The target is a phage protein.

Target sequence: MNAAENLFTGFEDLGDDFATVEINNEAPKTLEDVSMGARPNSRKEVKLYRDKCTKCAGTGLYRGPSSYGRACFACGGVGYKEYKTSPEQRAKSRAKAAEKRIEKICSAAQERDLKIKAFEAAHPDIIEWWTGNSFSFAQSLQESLYKYGSLTENQIAAAKRAIENLAKYREKVAAQEAAAPTLDISGIEKAFEKAKESGIKRPKIRLAGEGEEPLIVVVKEASAHSRNAGSLYVLGDIYLGRITNGKFIKSRDCTDTEHDDVLKMFEKPMESAVAYGRKTGQCSCCGRELTNHASIEMGIGPICAGKFFG

Starting minibinder sequence: DDDREENLAFLRNEFRRRGFTPDDFFYFTEVLLGRDDEELAFMSQEEFERRFEEYRARGELPFRRR

Co-folded model of the target and the binder:
């Protein structure tokens, strides 16, 4: 139907590119070229059909804001365009081109969808990983997969490293908890509970070990908003570790000697609290100076004794 | 005590300002560095940044920048 007539040249309203910009006050802007609405190459024209020029709506005049009667660039001022094909043939050609464009878009989308399915089948671990977390890195990889249909080898390797590191971390934590010594913290937990009922927001208790220069620690609760909520912290000059589900998980900076000292303190934690007060002259619970012999011997001020143990 | 909580909050907020999520912070600090909240509370901002750049240079962190 279009074969002999589709040297598209004449049919070529090109798409959504730059071409039309030139006409609207853009392309010839340094100079309004009033060189007569010269017809493009009129000597070569063998024309059969005339259509009204859509740019000027048949007037032959440029319709821009600064027109002043300037000739239409699209038709050169004649108000029409001539074609070797009928308007019906050109409309059919445009429809066919639009149909092919839609086919290409759909084909590209289908190809991408197939690639995505192949990726999901090949890497189910990555899919499971990013559905179970909110890492910005994982979100970025997910966006790339659904945009391009694939990930690079480097992206796949990075995802696999993150999965492996998370698995190693979980194994490490589980092993630490399984191997950790159990402490009896029930007395401290009850004391903290009573202190909170008495209006103390963040109860603490201080323990001293044995010897001339004993280890001194502060025991406090982890914040309710912490990942360690429900645990107790054990703080010396540095962070020594935490107590989670009765298990003492030492920090990396806690020495073997400090670890053993902490375990010893928690055999009888109230005696260690009394030892703190007697050695320092300060209340185990609040840290205030103890001012009389009886309070020093108890290691705990009478107000705190009532609030924590009463 | 209060200084430690303020420093930890500062580090978290700095991470969030860069467009990172809480899971990104957990991954960097606990999974990669092996530091829990109390260990992090003692880390200076300069050291935190140095360790962050170290892991970023090795390609172990997200690329996102401001």
């Amino acid at each position: 139907m279009n074969a002999a007539e589709n040297l598209f040249t004449g049919f070529e309203d090109l798409g959504d590119d730059f071409a039309t910009v030139e006409i609207n006050n853009e392309a010839p802007k340094t100079l309004e070229d009033v060189s007569m609405g010269a017809r493009p190459n009129s000597r070569k024209e063998v024309k059969l059909y005339r259509d009204k020029c859509t740019k000027c709506a048949g007037t032959g005049l440029y319709r821009g804001p600064s027109s002043y009667g300037r000739a239409c660039f699209a038709c050169g001022g004649v108000g029409y365009k001539e074609y070797k094909t009928s308007p019906e043939q050109r409309a059919k050609s445009r429809a066919k081109a639009a149909e092919k464009r839609i086919e290409k878009i759909c084909s590209a989308a289908q190809e991408r969808d197939l690639k995505i399915k192949a990726f999901e089948a090949a890497h189910p671990d990555i899919i499971e990983w990013w559905t179970g977390n909110s890492f910005s890195f994982a979100q970025s990889l997910q966006e790339s997969l659904y945009k391009y249909g694939s990930l690079t080898e480097n992206q796949i390797a990075a995802a696999k490293r993150a999965i492996e590191n998370l698995a190693k971390y979980r194994e490490k934590v589980a092993a630490q908890e399984a191997a950790a010594p159990t402490l009896d913290i029930s007395g401290i937990e009850k004391a903290f509970e009573k202190a909170k009922e008495s209006g103390i927001k963040r109860p603490k208790i201080r323990l001293a070990g044995e010897g001339e220069e004993p280890l001194i620690v502060v025991v406090k609760e982890a914040s309710a908003h912490s990942r360690n909520a429900g645990s107790l912290y054990v703080l010396g000059d540095i962070y020594l570790g935490r107590i989670t589900n009765g298990k003492f998980i030492k920090s990396r900076d806690c020495t073997d000697t400090e670890h053993d000292d902490v375990l010893k303190m928690f055999e009888k934690p109230m005696e260690s609290a009394v030892a703190y007060g007697r050695k320092t002259g300060q209340c185990s619970c609040c840290g205030r100076e103890l001012t009389n012999h009886a309070s020093i011997e108890m290691g705990i001020g009478p107000i705190c004794a009532g609030k924590f143990f009463g | 005590d209060d200084d430690r909580e303020e420093n930890l909050a500062f580090l978290r907020n700095e991470f969030r300002r860069r467009g990172f999520t809480p899971d990104d912070f957990f991954y960097f600090t606990e999974v990669l560095l092996g530091r829990d909240d109390e260990e992090l509370a003692f880390m200076s901002q300069e050291e935190f940044e140095r360790r962050f750049e170290e892991y970023r240079a090795r390609g172990e962190l997200p690329f996102r920048r401001r």

All structures and outcomes here are computed rather than measured, with each replacement's effect inferred from a prediction of the interface.

## Trial 1: Position 39

Replacing Glu39 with Lys, in the binder's third helix, is predicted to diminish binding sharply. The glutamate rests against the target's Tyr239 and Ser251, whereas the lysine variant cannot be placed reliably. A positive charge may be unwelcome so near the target's Arg252. The starting design remains the running best.

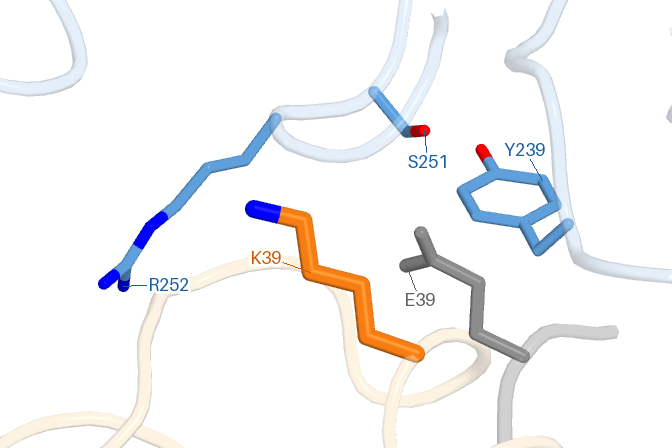
Glu39 to Lys, with the old side chain gray, the new one orange, and the target's Tyr239, Ser251 and Arg252 blue. Dashes in these pictures mark polar contacts in a single prediction; the description keeps to bonds found in a majority of the models.

## Trial 2: Positions 4 and 35

Arg4 to Lys in the binder's first helix, paired with Arg35 to Tyr in a loop, leaves predicted binding about the same. The arginines sit near like charges, the target's Lys220 and Arg252 respectively. Lys4 makes no lasting contact, while Tyr35 still lies against Arg252. Any relief of repulsion brings no net gain, and neither replacement is kept.

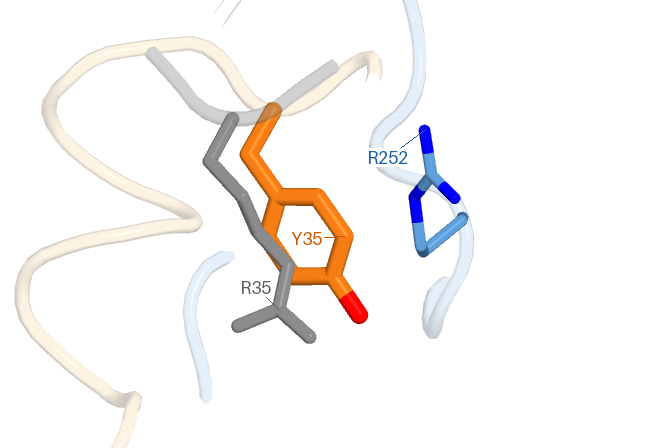
Arg35 to Tyr beside the target's Arg252.

## Trial 3: Position 35

With Arg35 to Gln alone, the binder is predicted to bind much as before. Glutamine removes the like charge beside the target's Arg252 but only grazes that residue, so lost packing may offset reduced repulsion. The running best is unchanged.

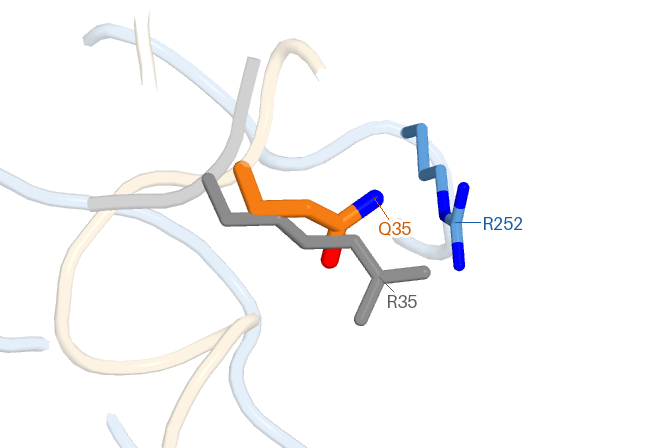
Arg35 to Gln with the target's Arg252.

## Trial 4: Position 30

Glu30 to Leu, in the binder's second helix, is predicted to impair binding. The glutamate hydrogen bonds to the target's Tyr169 and forms a salt bridge with its Arg227. Leucine can do neither, which plausibly explains why the variant has no dependable docked position. Glu30 stays.

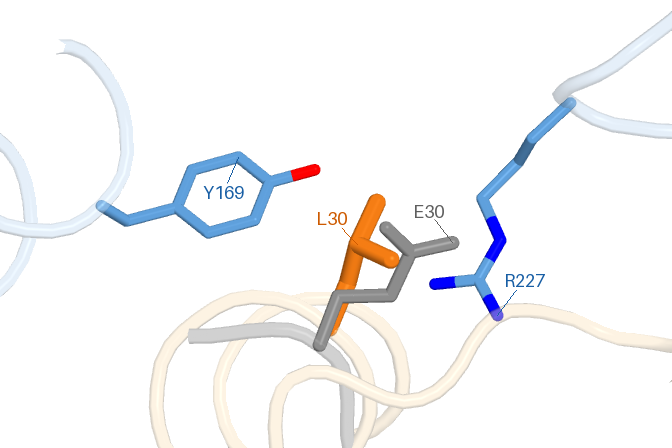
Glu30 to Leu near the target's Tyr169 and Arg227.

## Trial 5: Positions 33 and 37

Leu33 to Ile in the binder's second helix and Asp37 to Thr in its third together have little effect on predicted binding. Residue 33 hydrogen bonds to the target's Arg252 through its backbone, and isoleucine preserves this. Threonine gives up the aspartate's hydrogen bond to target Ser226 and salt bridge to target Arg227.

The binder's Glu30 also loses its bridge to Arg227, but its Asp23 picks one up, and its Arg4 and Glu5 gain polar contacts. These shifts may balance out. The pair is not carried forward.

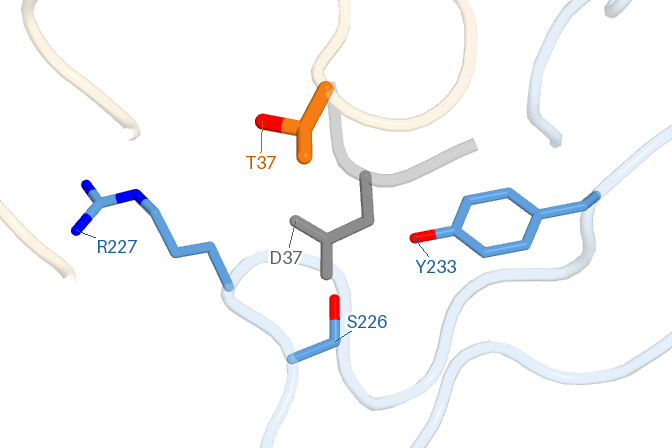
Asp37 to Thr with the target's Ser226, Arg227 and Tyr233.

## Trial 6: Position 37

Asp37 to Glu is predicted to boost binding. Glutamate keeps the hydrogen bond to the target's Ser226, now also nestles against it, and exchanges the salt bridge with target Arg227 for a hydrogen bond to that residue's backbone. The extra methylene probably lets the carboxylate fit this target loop better. This design becomes the running best.

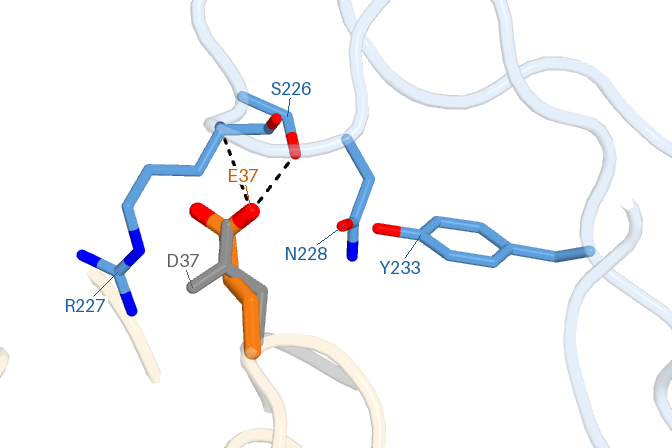
Asp37 to Glu among the target's Ser226, Arg227, Asn228 and Tyr233.

## Trial 7: Positions 23, 27, 62 and 64

This trial combines Asp23 to Asn and Tyr27 to Val in the binder's second helix with Pro62 to Tyr and Arg64 to Met in its tail. The variant is predicted to bind far more weakly, and its placement is uncertain.

In the running best, Tyr27 lies against the target's Phe135, Ala162, Asn165 and Leu166 and hydrogen bonds to Asn165. Asp23 hydrogen bonds to target Ser134, Pro62 meets target Phe137, and Arg64 just brushes target Ser140. Valine could hardly span the tyrosine's patch, making it a likely culprit, though the four effects cannot be separated. All are dropped.

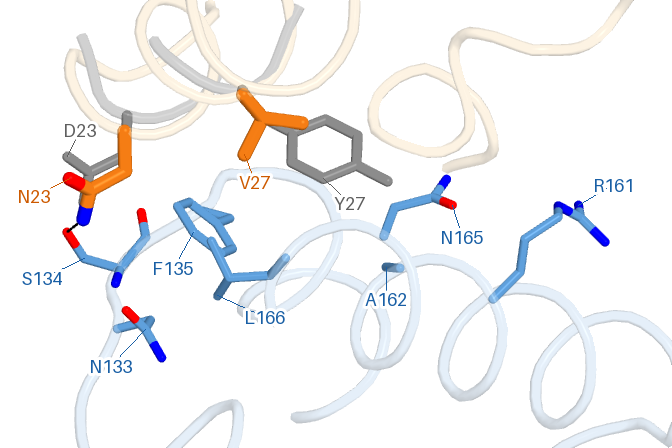
Asp23 to Asn and Tyr27 to Val, with target residues including Ser134, Phe135, Ala162, Asn165 and Leu166.

## Trial 8: Positions 27 and 62

Tyr27 to Ile with Pro62 to Trp is predicted to impair binding severely. Of the tyrosine's target partners, isoleucine retains only Phe135, and the bulky tryptophan merely skims the target's Phe137, Ala162 and Asn165. The salt bridge from binder Glu30 to target Arg227 also disappears. Hydrophobicity alone seems insufficient at position 27, although losing the proline may contribute. Neither replacement is retained.

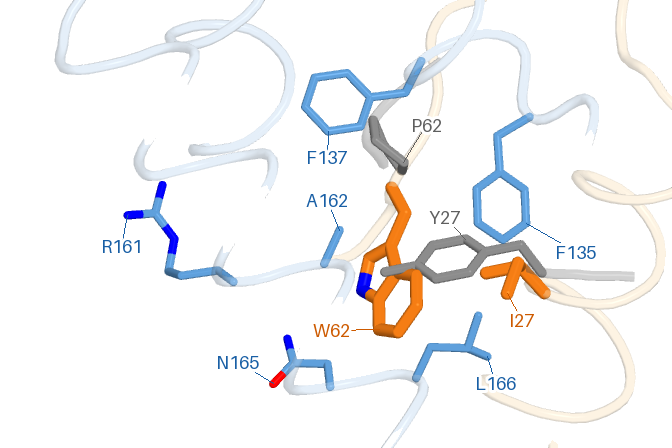
Tyr27 to Ile and Pro62 to Trp, with target residues including Phe135, Phe137, Ala162 and Asn165.

## Trial 9: Position 23

Predicted binding is essentially unchanged by Asp23 to Met. Methionine loses the hydrogen bonds to the target's Ser134 but still leans on it and its neighbour Phe135, while binder Asp1 gains a salt bridge to target Lys220. Those hydrogen bonds therefore look dispensable, or at least replaceable. The running best keeps Asp23.

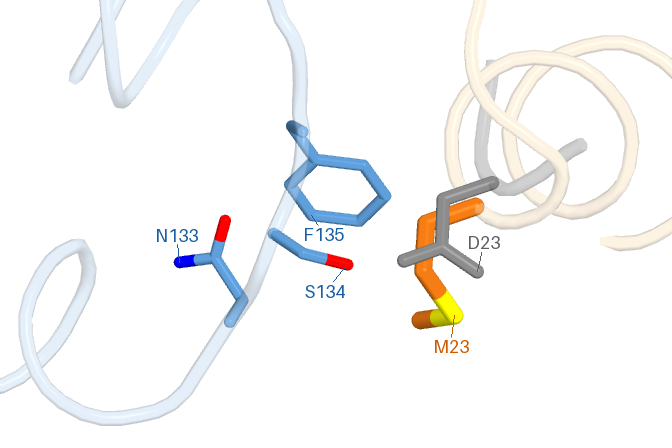
Asp23 to Met alongside the target's Asn133, Ser134 and Phe135.

## Trial 10: Positions 4, 12, 30 and 38

Arg4 to Lys, Arg12 to Gly, Glu30 to Leu and Glu38 to Ile, spread over the binder's first three helices, are together predicted to diminish binding greatly. No trustworthy arrangement of the complex emerges.

Leu30 is already unfavourable alone. Isoleucine may also disturb the fit of Glu38 against the target's Tyr233 and Tyr239, and although Arg12 has no stable target contact, glycine could loosen its helix. The set is discarded.

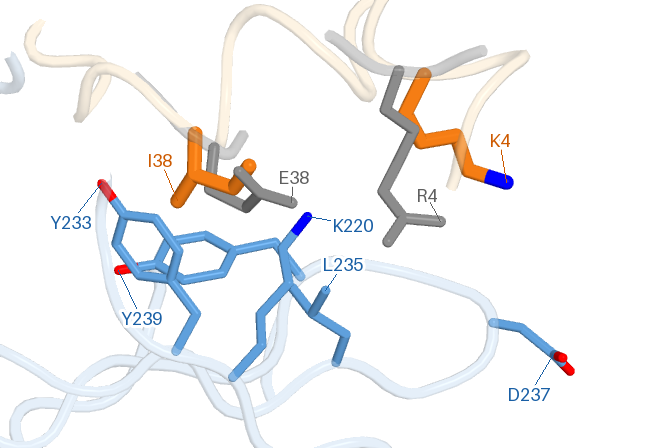
Glu38 to Ile and Arg4 to Lys, with target residues including Lys220, Tyr233 and Tyr239.

## Trial 11: Positions 42 and 53

Carrying Phe42 to Tyr in its third helix and Glu53 to Val in its fourth, the binder is predicted to bind more tightly. Phenylalanine touches the target's Ile238 and Tyr239, tyrosine touches only Tyr239, and residue 53 has no persistent target contact in either form. The contacts do not explain the gain, and neither replacement can take sole credit. Both join Glu37 in the running best.

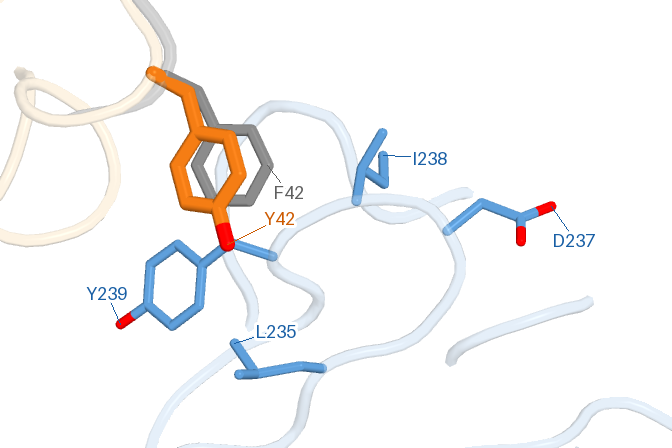
Phe42 to Tyr near the target's Leu235, Asp237, Ile238 and Tyr239.

## Trial 12: Positions 24 and 27

Asp24 to Asn and Tyr27 to Leu, both in the second helix, give a binder predicted to bind much more weakly. It cannot be docked with confidence. Asp24 normally hydrogen bonds to the side chain and backbone of the target's Ser136, and asparagine may alter that pairing. Leucine, like valine and isoleucine, lacks tyrosine's ring and hydroxyl, which again casts suspicion on position 27. The running best stands.

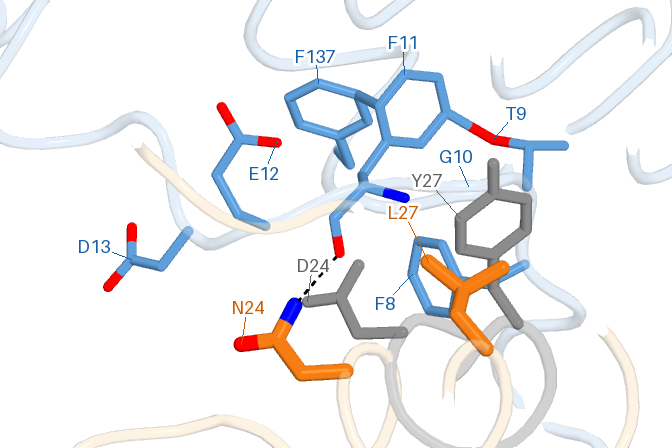
Tyr27 to Leu and Asp24 to Asn, with the target's Phe8 through Asp13 and Phe137.

## Trial 13: Position 14

Glu14 to Gln, in the binder's first helix, makes no appreciable difference to predicted binding. Neither side chain consistently reaches the target, so this charge seems to matter little. The replacement is not adopted here.

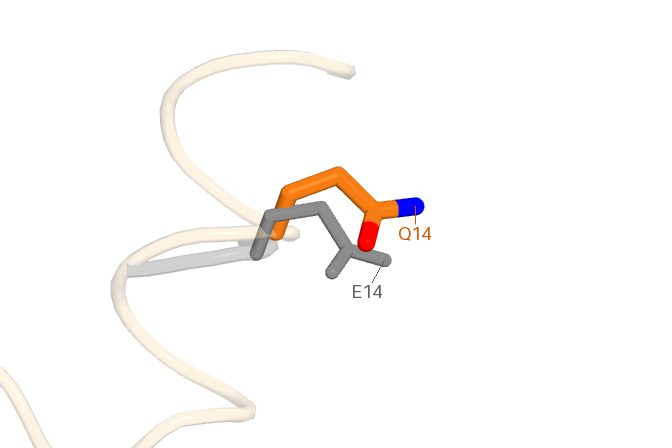
Glu14 to Gln, with no target residue near enough to draw.

## Trial 14: Positions 13, 14, 24 and 35

Together, Asn13 to Arg, Glu14 to Gln, Asp24 to Gln and Arg35 to Tyr are predicted to improve binding. Binder residues 13 and 14, in the first helix, form no regular target contacts. Gln24 keeps a hydrogen bond to the target's Ser136 but gives up the aspartate's backbone bond and packing, while the binder's Thr21 and Asp23 move their hydrogen bonds from target Ser134 to Ser136. Tyr35 removes a like charge beside target Arg252 and hydrogen bonds to it.

Neither Gln14 nor Tyr35 helps in its earlier trial, so the regrouping around Ser136 is an attractive explanation, but no variant isolates it. All four enter the running best.

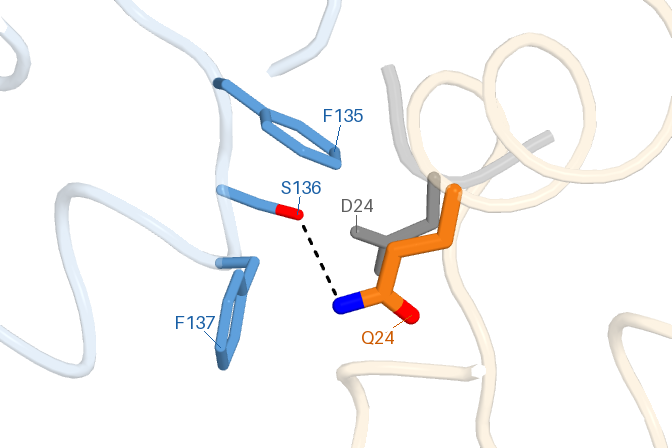
Asp24 to Gln with the target's Phe135, Ser136 and Phe137.

## What this target wants

The overall best is the design from trial 14, predicted to bind far more tightly than the start, with a confidently modelled interface. It carries Asn13 to Arg, Glu14 to Gln, Asp24 to Gln, Arg35 to Tyr, Asp37 to Glu, Phe42 to Tyr and Glu53 to Val.

Final sequence: DDDREENLAFLRRQFRRRGFTPDQFFYFTEVLLGYDEEELAYMSQEEFERRFVEYRARGELPFRRR

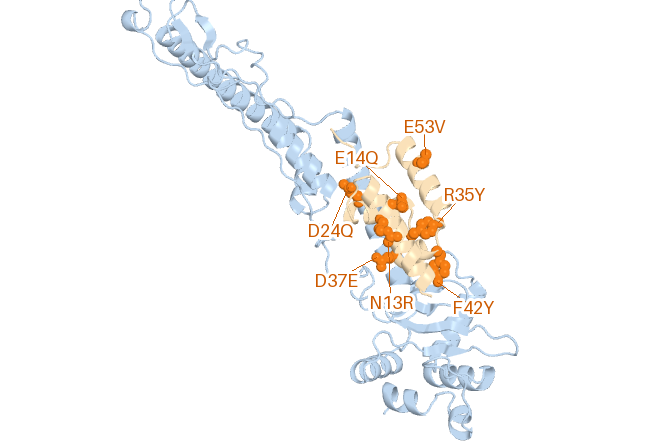
The whole final complex, with the target pale blue, the binder pale orange, and side chains that differ from the start as orange spheres.

The predictions favour a binder that engages two target regions. At the first, binder Tyr27 spans the target's Phe135, Ala162, Asn165 and Leu166, supported by the binder's hydrophobic Phe26, Val31 and Pro62. Polar side chains at binder positions 21, 23 and 24 gather around target Ser136, although an earlier design tolerates methionine at 23. Binder Glu30 hydrogen bonds to target Tyr169.

At the second, arginine-rich region, the predictions favour acidic side chains at binder positions 36 to 39. Glutamate at 37, reaching target Ser226, is the only gain traced to a single replacement. Binder tyrosines at 35 and 42 fit against target Arg252 and Tyr239 respectively, though each improves the prediction only as part of a combination.

The predictions argue against lysine at binder position 39 and leucine at 30. They also discourage smaller aliphatic side chains at 27, with the caveat that these are only ever tried alongside other replacements.